Scientist: The surface this nanobody covers is a largely helical patch on a thioredoxin from Alteribacter.

The target sequence is: MIECSNEENLIKGIEQNKAIVYFYTPMCGTCALANRFLEMTEPLVEENITIYKSNIAFFPTISRAFKVESVPCAVFIEDGKPVEKMYAFQSVTNVYEQIRLFSNRRDTS

The starting binder is: QVQLVESGGGLVQAGGSLRLSCAASGFTESIYHIAWYRQAPGKEREWVAAINWRGGKTKYADSVKGRFTISRDNAKNTVYLQMNSLKPEDTAVYYCYVLASPEYWGQGTQVTVSA

How should I read the comparisons?

Colleague: Structures and outcomes alike are computed, so the effect of each substitution is a prediction with no measurement behind it. Each variant is built on the best design so far, the incumbent, and compared with it. Numbering runs sequentially along each chain, without antibody conventions.

Scientist: What does E103L do, in the binder's CDR3?

Colleague: Predicted affinity is far lower. Glu103 rests against the target's Val92, and with leucine the binder has no reliable placement. A hydrophobic residue might seem a good partner for valine, so the loss suggests that the acidic group matters.

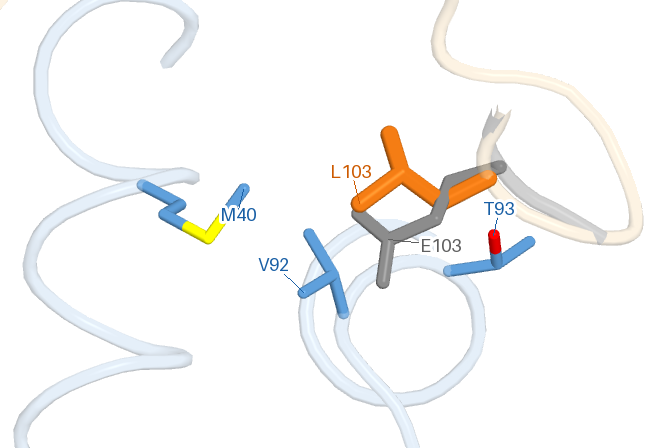
E103L near target Met40, Val92 and Thr93, with the old side chain gray, the new one orange and target residues blue. Dashes in these pictures mark polar contacts in a single prediction; some don't hold up in repeat predictions, and the text doesn't count them.

Scientist: And S101Q, in the same loop?

Colleague: Predicted affinity is essentially unchanged. Ser101 only grazes the target's Thr93 and Glu97. The longer glutamine settles against Thr93, but that apparently adds little, and the starting design remains the incumbent.

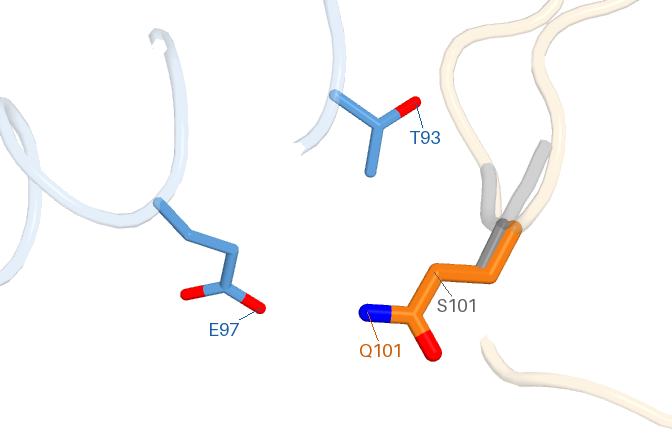
S101Q beside target Thr93 and Glu97.

Scientist: What about N52H in CDR2, with P102R and E103N in CDR3?

Colleague: That variant is predicted to bind much more weakly, and no dependable complex emerges. In the incumbent, Asn52 has no consistent contact, Pro102 brushes the target's Thr93 and Glu103 lies against its Val92. Losing proline's rigidity or the negative charge could hurt, but the three effects can't be separated.

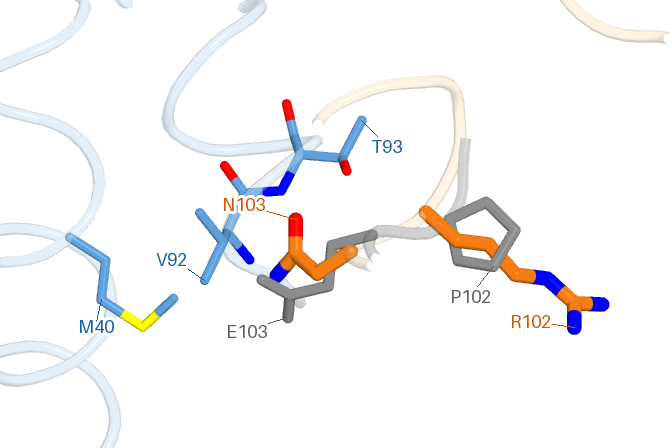
E103N and P102R laid onto the earlier design's pose, near target Met40, Val92 and Thr93.

Scientist: How does Y32V fare, in CDR1?

Colleague: Its predicted affinity is much lower. Tyr32 lies against the target's Tyr96 and Glu97 and hydrogen-bonds to that glutamate. Valine has neither the reach nor a polar group, which probably explains why the binder's position becomes uncertain.

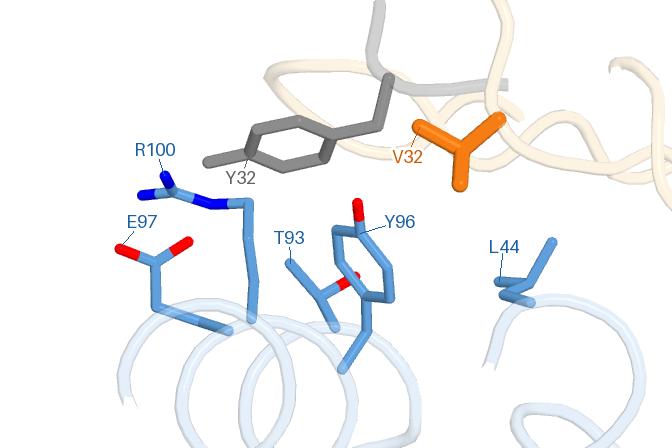
Y32V among target Leu44, Thr93, Tyr96, Glu97 and Arg100.

Scientist: Suppose Y32R and H33G in CDR1 come with L99F in CDR3.

Colleague: The binder is predicted to bind far more weakly, with no convincing arrangement on the target. Besides Tyr32, this removes His33, which packs against the target's Leu44 and Tyr96 and hydrogen-bonds to the Leu44 backbone and to Tyr96. It also replaces Leu99, which nestles among target Leu44, Thr93 and Tyr96. Any of them could be responsible.

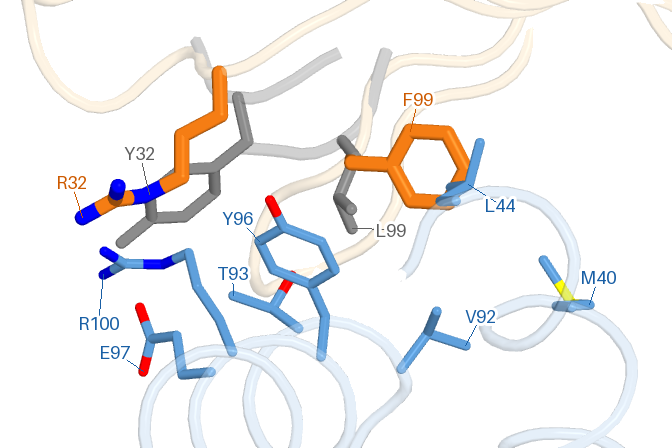
Y32R and L99F laid onto the earlier design's pose, near target Leu44, Thr93, Tyr96 and Glu97.

Scientist: What happens with T28V in CDR1, plus S101R and E103D?

Colleague: Predicted affinity is higher, and this becomes the incumbent. Where serine hardly reached, Arg101 packs against the target's Thr93 and forms a salt bridge with its Glu97. Asp103 keeps the negative charge but only skims target Val92 and Thr93, while position 28 has no regular contact before or after. Binder Arg45 also comes near the like-charged target Arg36. The salt bridge is a plausible source of the gain, though no substitution is isolated.

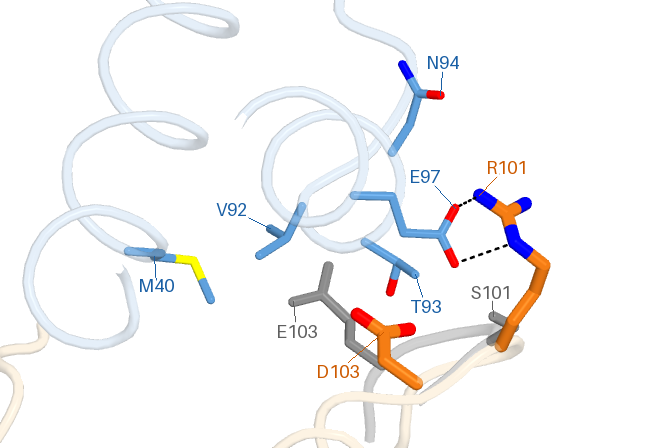
S101R and E103D near target Val92, Thr93, Asn94 and Glu97.

Scientist: And adding G55T, in CDR2?

Colleague: The variant is predicted to bind more tightly, so Thr55 is carried forward. Neither glycine nor threonine makes a lasting contact with the target, so the contacts don't explain the improvement.

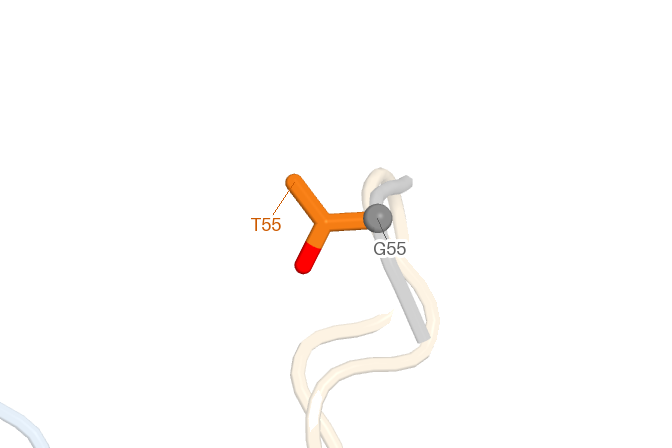
G55T, with no target residue close enough to be drawn.

Scientist: What does Y97L do, at the base of CDR3?

Colleague: It leaves predicted affinity lower. The binder's Tyr97 packs against target Met40, whereas leucine merely brushes target Val92. Binder Tyr37 now packs against Met40, Glu44 forms a salt bridge with target Arg36, and Asp103 hydrogen-bonds to target Thr93, although Arg101 loses its packing there. The new contacts seem not to make up for the ring, a good partner for methionine.

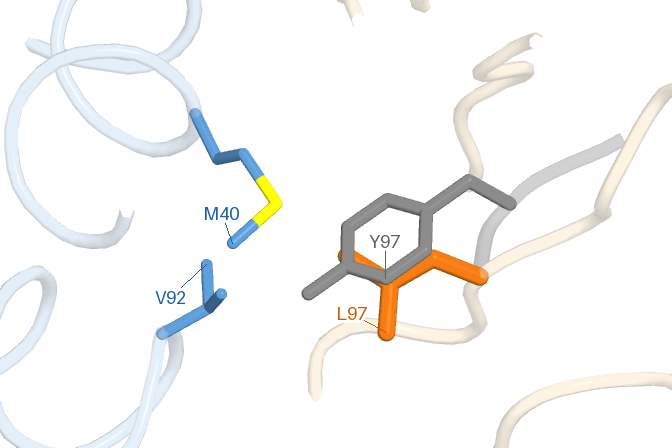
Y97L beside target Met40 and Val92.

Scientist: How about L99Y?

Colleague: The binder is predicted to bind more weakly. In the incumbent, Leu99 sits against target Val92, Thr93 and Tyr96. Tyrosine instead packs against Leu44 and Val92 and hydrogen-bonds to the backbone of Met40. Binder Tyr32, Tyr97 and Arg101 gain contacts, but His33 loses its bond to the target's Leu44 backbone. The larger ring may disturb a fit that suits leucine.

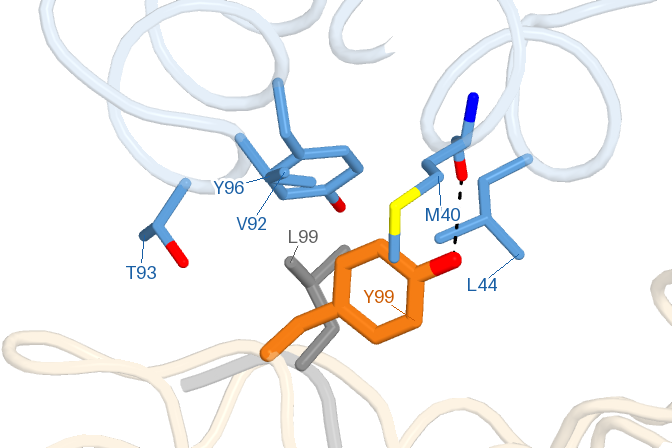
L99Y among target Met40, Leu44, Val92, Thr93 and Tyr96.

Scientist: What of K57Y, in CDR2?

Colleague: Predicted affinity stays about level, so Lys57 remains. Lysine and tyrosine both make only glancing contact with the target's Glu47, which suggests that the opposite charges contribute little at this edge.

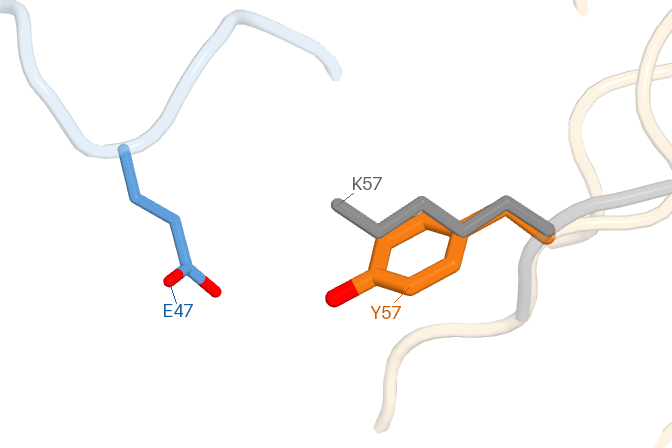
K57Y near target Glu47.

Scientist: And Y97T, L99W and R101H together, all in CDR3?

Colleague: Predicted affinity is far lower, and the complex is too uncertain to interpret. The substitutions remove the ring against target Met40, put a bulky indole in leucine's place and replace the arginine paired with target Glu97. Each is a possible cause.

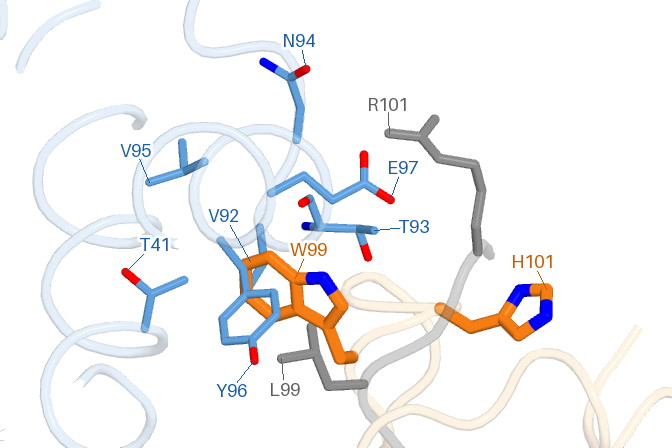
L99W and R101H laid onto the earlier design's pose, near target Val92, Thr93, Tyr96 and Glu97.

Scientist: What does Y32R do alone?

Colleague: That variant is predicted to bind much more weakly, with no trustworthy placement. The incumbent's Tyr32 packs against target Tyr96, Glu97 and Arg100 and hydrogen-bonds to Glu97. Arginine could in principle pair with the glutamate, but it brings positive charge toward Arg100. Since valine also fares badly, the site probably needs tyrosine's ring, its hydroxyl or both.

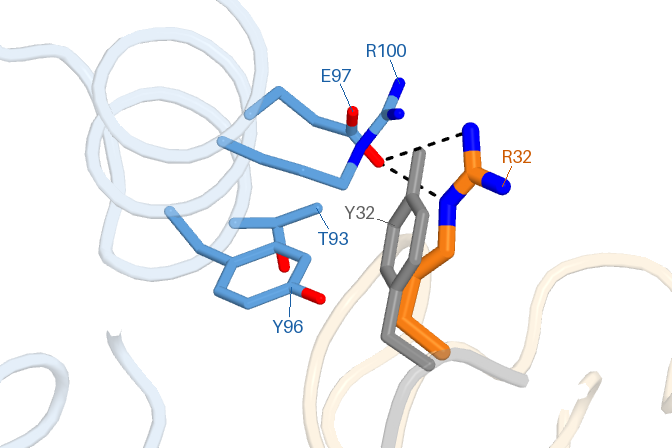
Y32R beside target Thr93, Tyr96, Glu97 and Arg100.

Scientist: How does A50T compare, in CDR2?

Colleague: There is no real change in predicted affinity. Ala50 just reaches the target's Leu44, and threonine packs against it. There seems to be room for a slightly larger residue but little reward, and alanine stays.

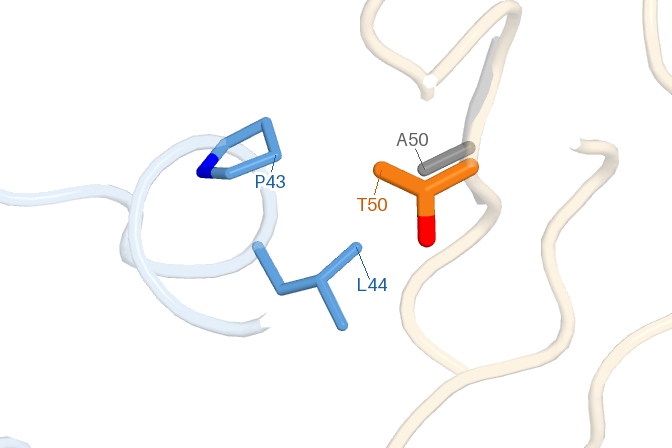
A50T beside target Pro43 and Leu44.

Scientist: What if H33F, A50V and R101D are combined?

Colleague: Predicted affinity is much lower, and the binder has no well-defined position. Phenylalanine cannot make His33's hydrogen bonds to target Leu44 and Tyr96, valine adds bulk near Leu44, and aspartate would bring a like charge toward target Glu97. The blame can't be assigned to any one.

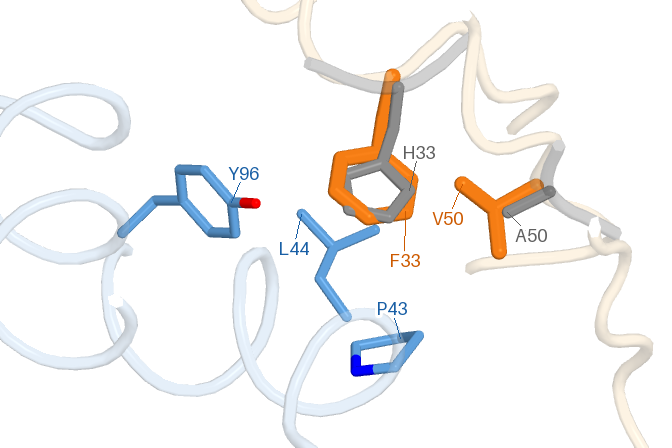
H33F and A50V near target Pro43, Leu44 and Tyr96.

Scientist: And Y32F with H33S and L99W?

Colleague: This combination is predicted to bind far more weakly, with no credible complex. It deletes the hydroxyl that bonds to target Glu97, removes the histidine ring against target Leu44 and Tyr96, and enlarges position 99. It therefore can't tell us whether Tyr32's hydroxyl matters by itself.

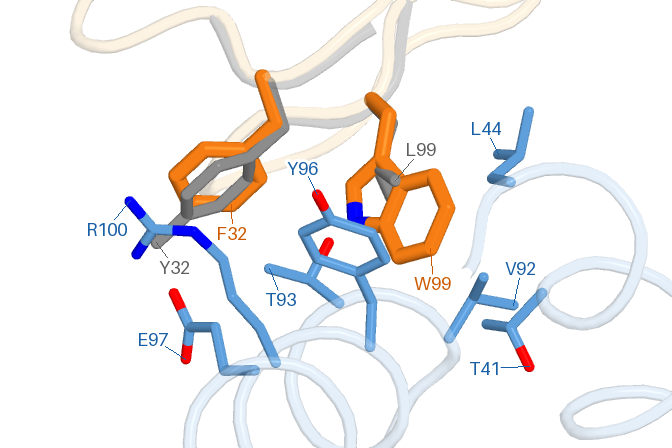
L99W and Y32F laid onto the earlier design's pose, near target Val92, Thr93, Tyr96, Glu97 and Arg100.

Scientist: What comes of D103F?

Colleague: A far lower predicted affinity. Like aspartate, phenylalanine only skims the target's Val92 and Thr93, but the binder shifts and its Arg101 no longer packs against Thr93. The acid may help arrange CDR3, since its direct contact is so slight.

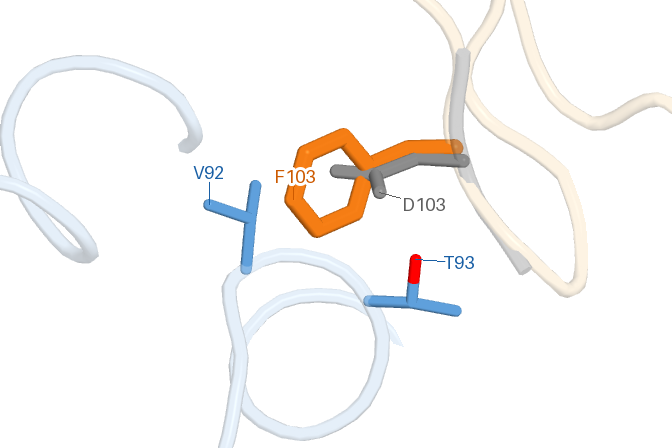
D103F near target Val92 and Thr93.

Scientist: What about H33W?

Colleague: Predicted affinity is higher, making this the incumbent. Tryptophan keeps histidine's packing against target Leu44 and Tyr96 and the hydrogen bond to Tyr96, while giving up the bond to the Leu44 backbone. Binder Tyr32 gains packing against target Thr93, and binder Tyr37 loses its bond to the target's Met40 backbone. The broader ring likely covers this hydrophobic patch better while still offering a hydrogen-bond donor.

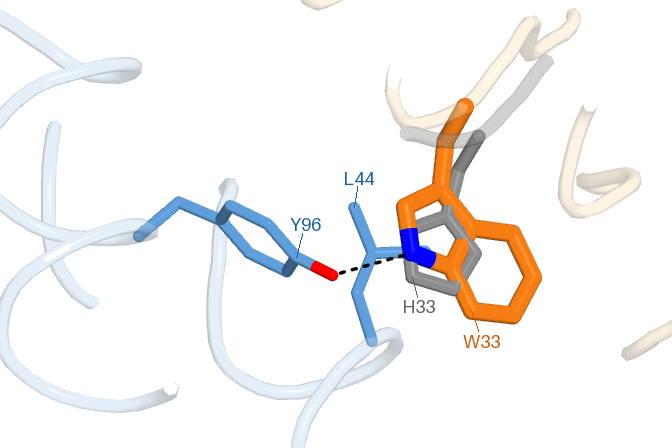
H33W against target Leu44 and Tyr96.

Scientist: And L99S?

Colleague: The binder is predicted to bind much more weakly, and its placement becomes unreliable. Small, polar serine probably leaves a gap where leucine meets target Val92, Thr93 and Tyr96. Taken with the tyrosine result, that points to a preference for a medium-sized hydrophobic side chain.

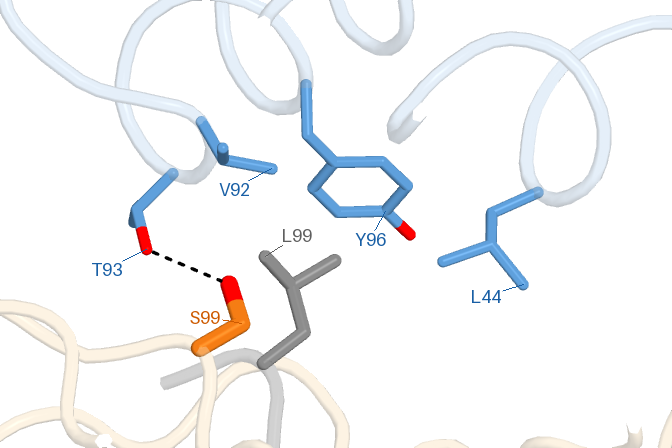
L99S among target Leu44, Val92, Thr93 and Tyr96.

Scientist: How does D103Y fare?

Colleague: Predicted affinity is much lower. Tyrosine packs against the target's Val92, which aspartate only brushes. Binder Tyr37 regains its bond to the target's Met40 backbone, while Tyr32 loses its packing against target Arg100. These changes hardly explain so large a loss, but every uncharged replacement at 103 accompanies a steep drop, suggesting a need for the acid.

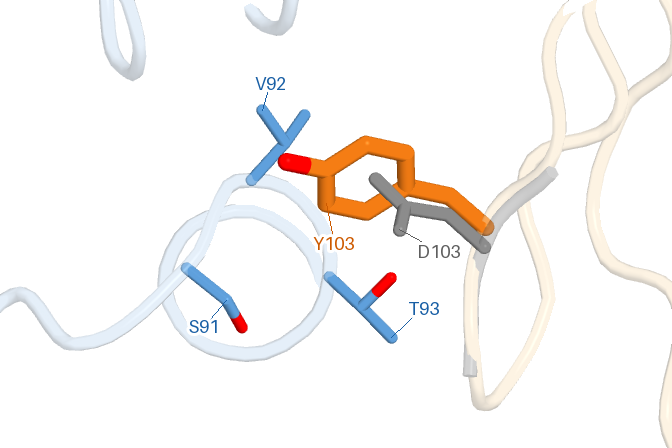
D103Y near target Ser91, Val92 and Thr93.

Scientist: Which design is best overall?

Colleague: The one carrying T28V, H33W, G55T, S101R and E103D. It is predicted to bind far more tightly than the start, and its modelled interface is confident.

Its sequence is: QVQLVESGGGLVQAGGSLRLSCAASGFVESIYWIAWYRQAPGKEREWVAAINWRTGKTKYADSVKGRFTISRDNAKNTVYLQMNSLKPEDTAVYYCYVLARPDYWGQGTQVTVSA

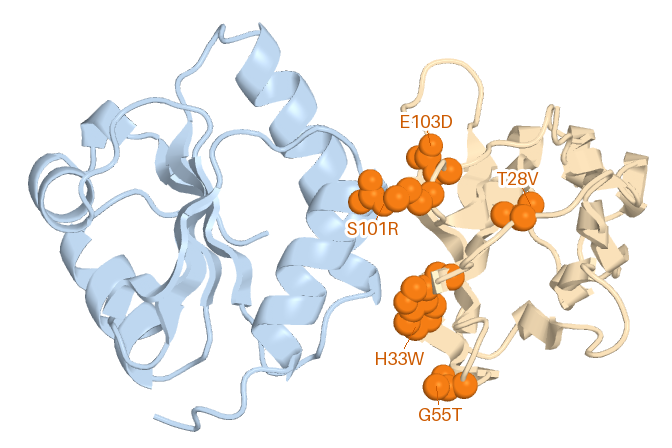
The final complex, with the target pale blue, the binder pale orange and side chains that differ from the start as orange spheres.

Scientist: So what does this target want from a binder?

Colleague: The predictions favor a core of three binder residues: tyrosine at 32 against target Tyr96, Glu97 and Arg100; tryptophan at 33, a broad ring with a hydrogen-bond donor, over target Leu44 and Tyr96; and leucine at 99 against target Val92, Thr93 and Tyr96. They also favor tyrosine at 97 against target Met40, an acid at 103 and, for unclear reasons, threonine at 55. Arginine at 101 suits target Glu97, though its benefit is never isolated.

Around that core, binder Tyr37 and Trp105 cover target Met40, Trp47 covers Pro43, Lys59 bonds to the backbone of Pro43 and Val45, and the Ala100 backbone bonds to Thr93. None of those binder positions is varied, so their preferences are unknown.

The predictions argue against valine or arginine at 32, leucine at 97, a much smaller or larger residue at 99, and hydrophobic or aromatic side chains at 103, even when they add packing.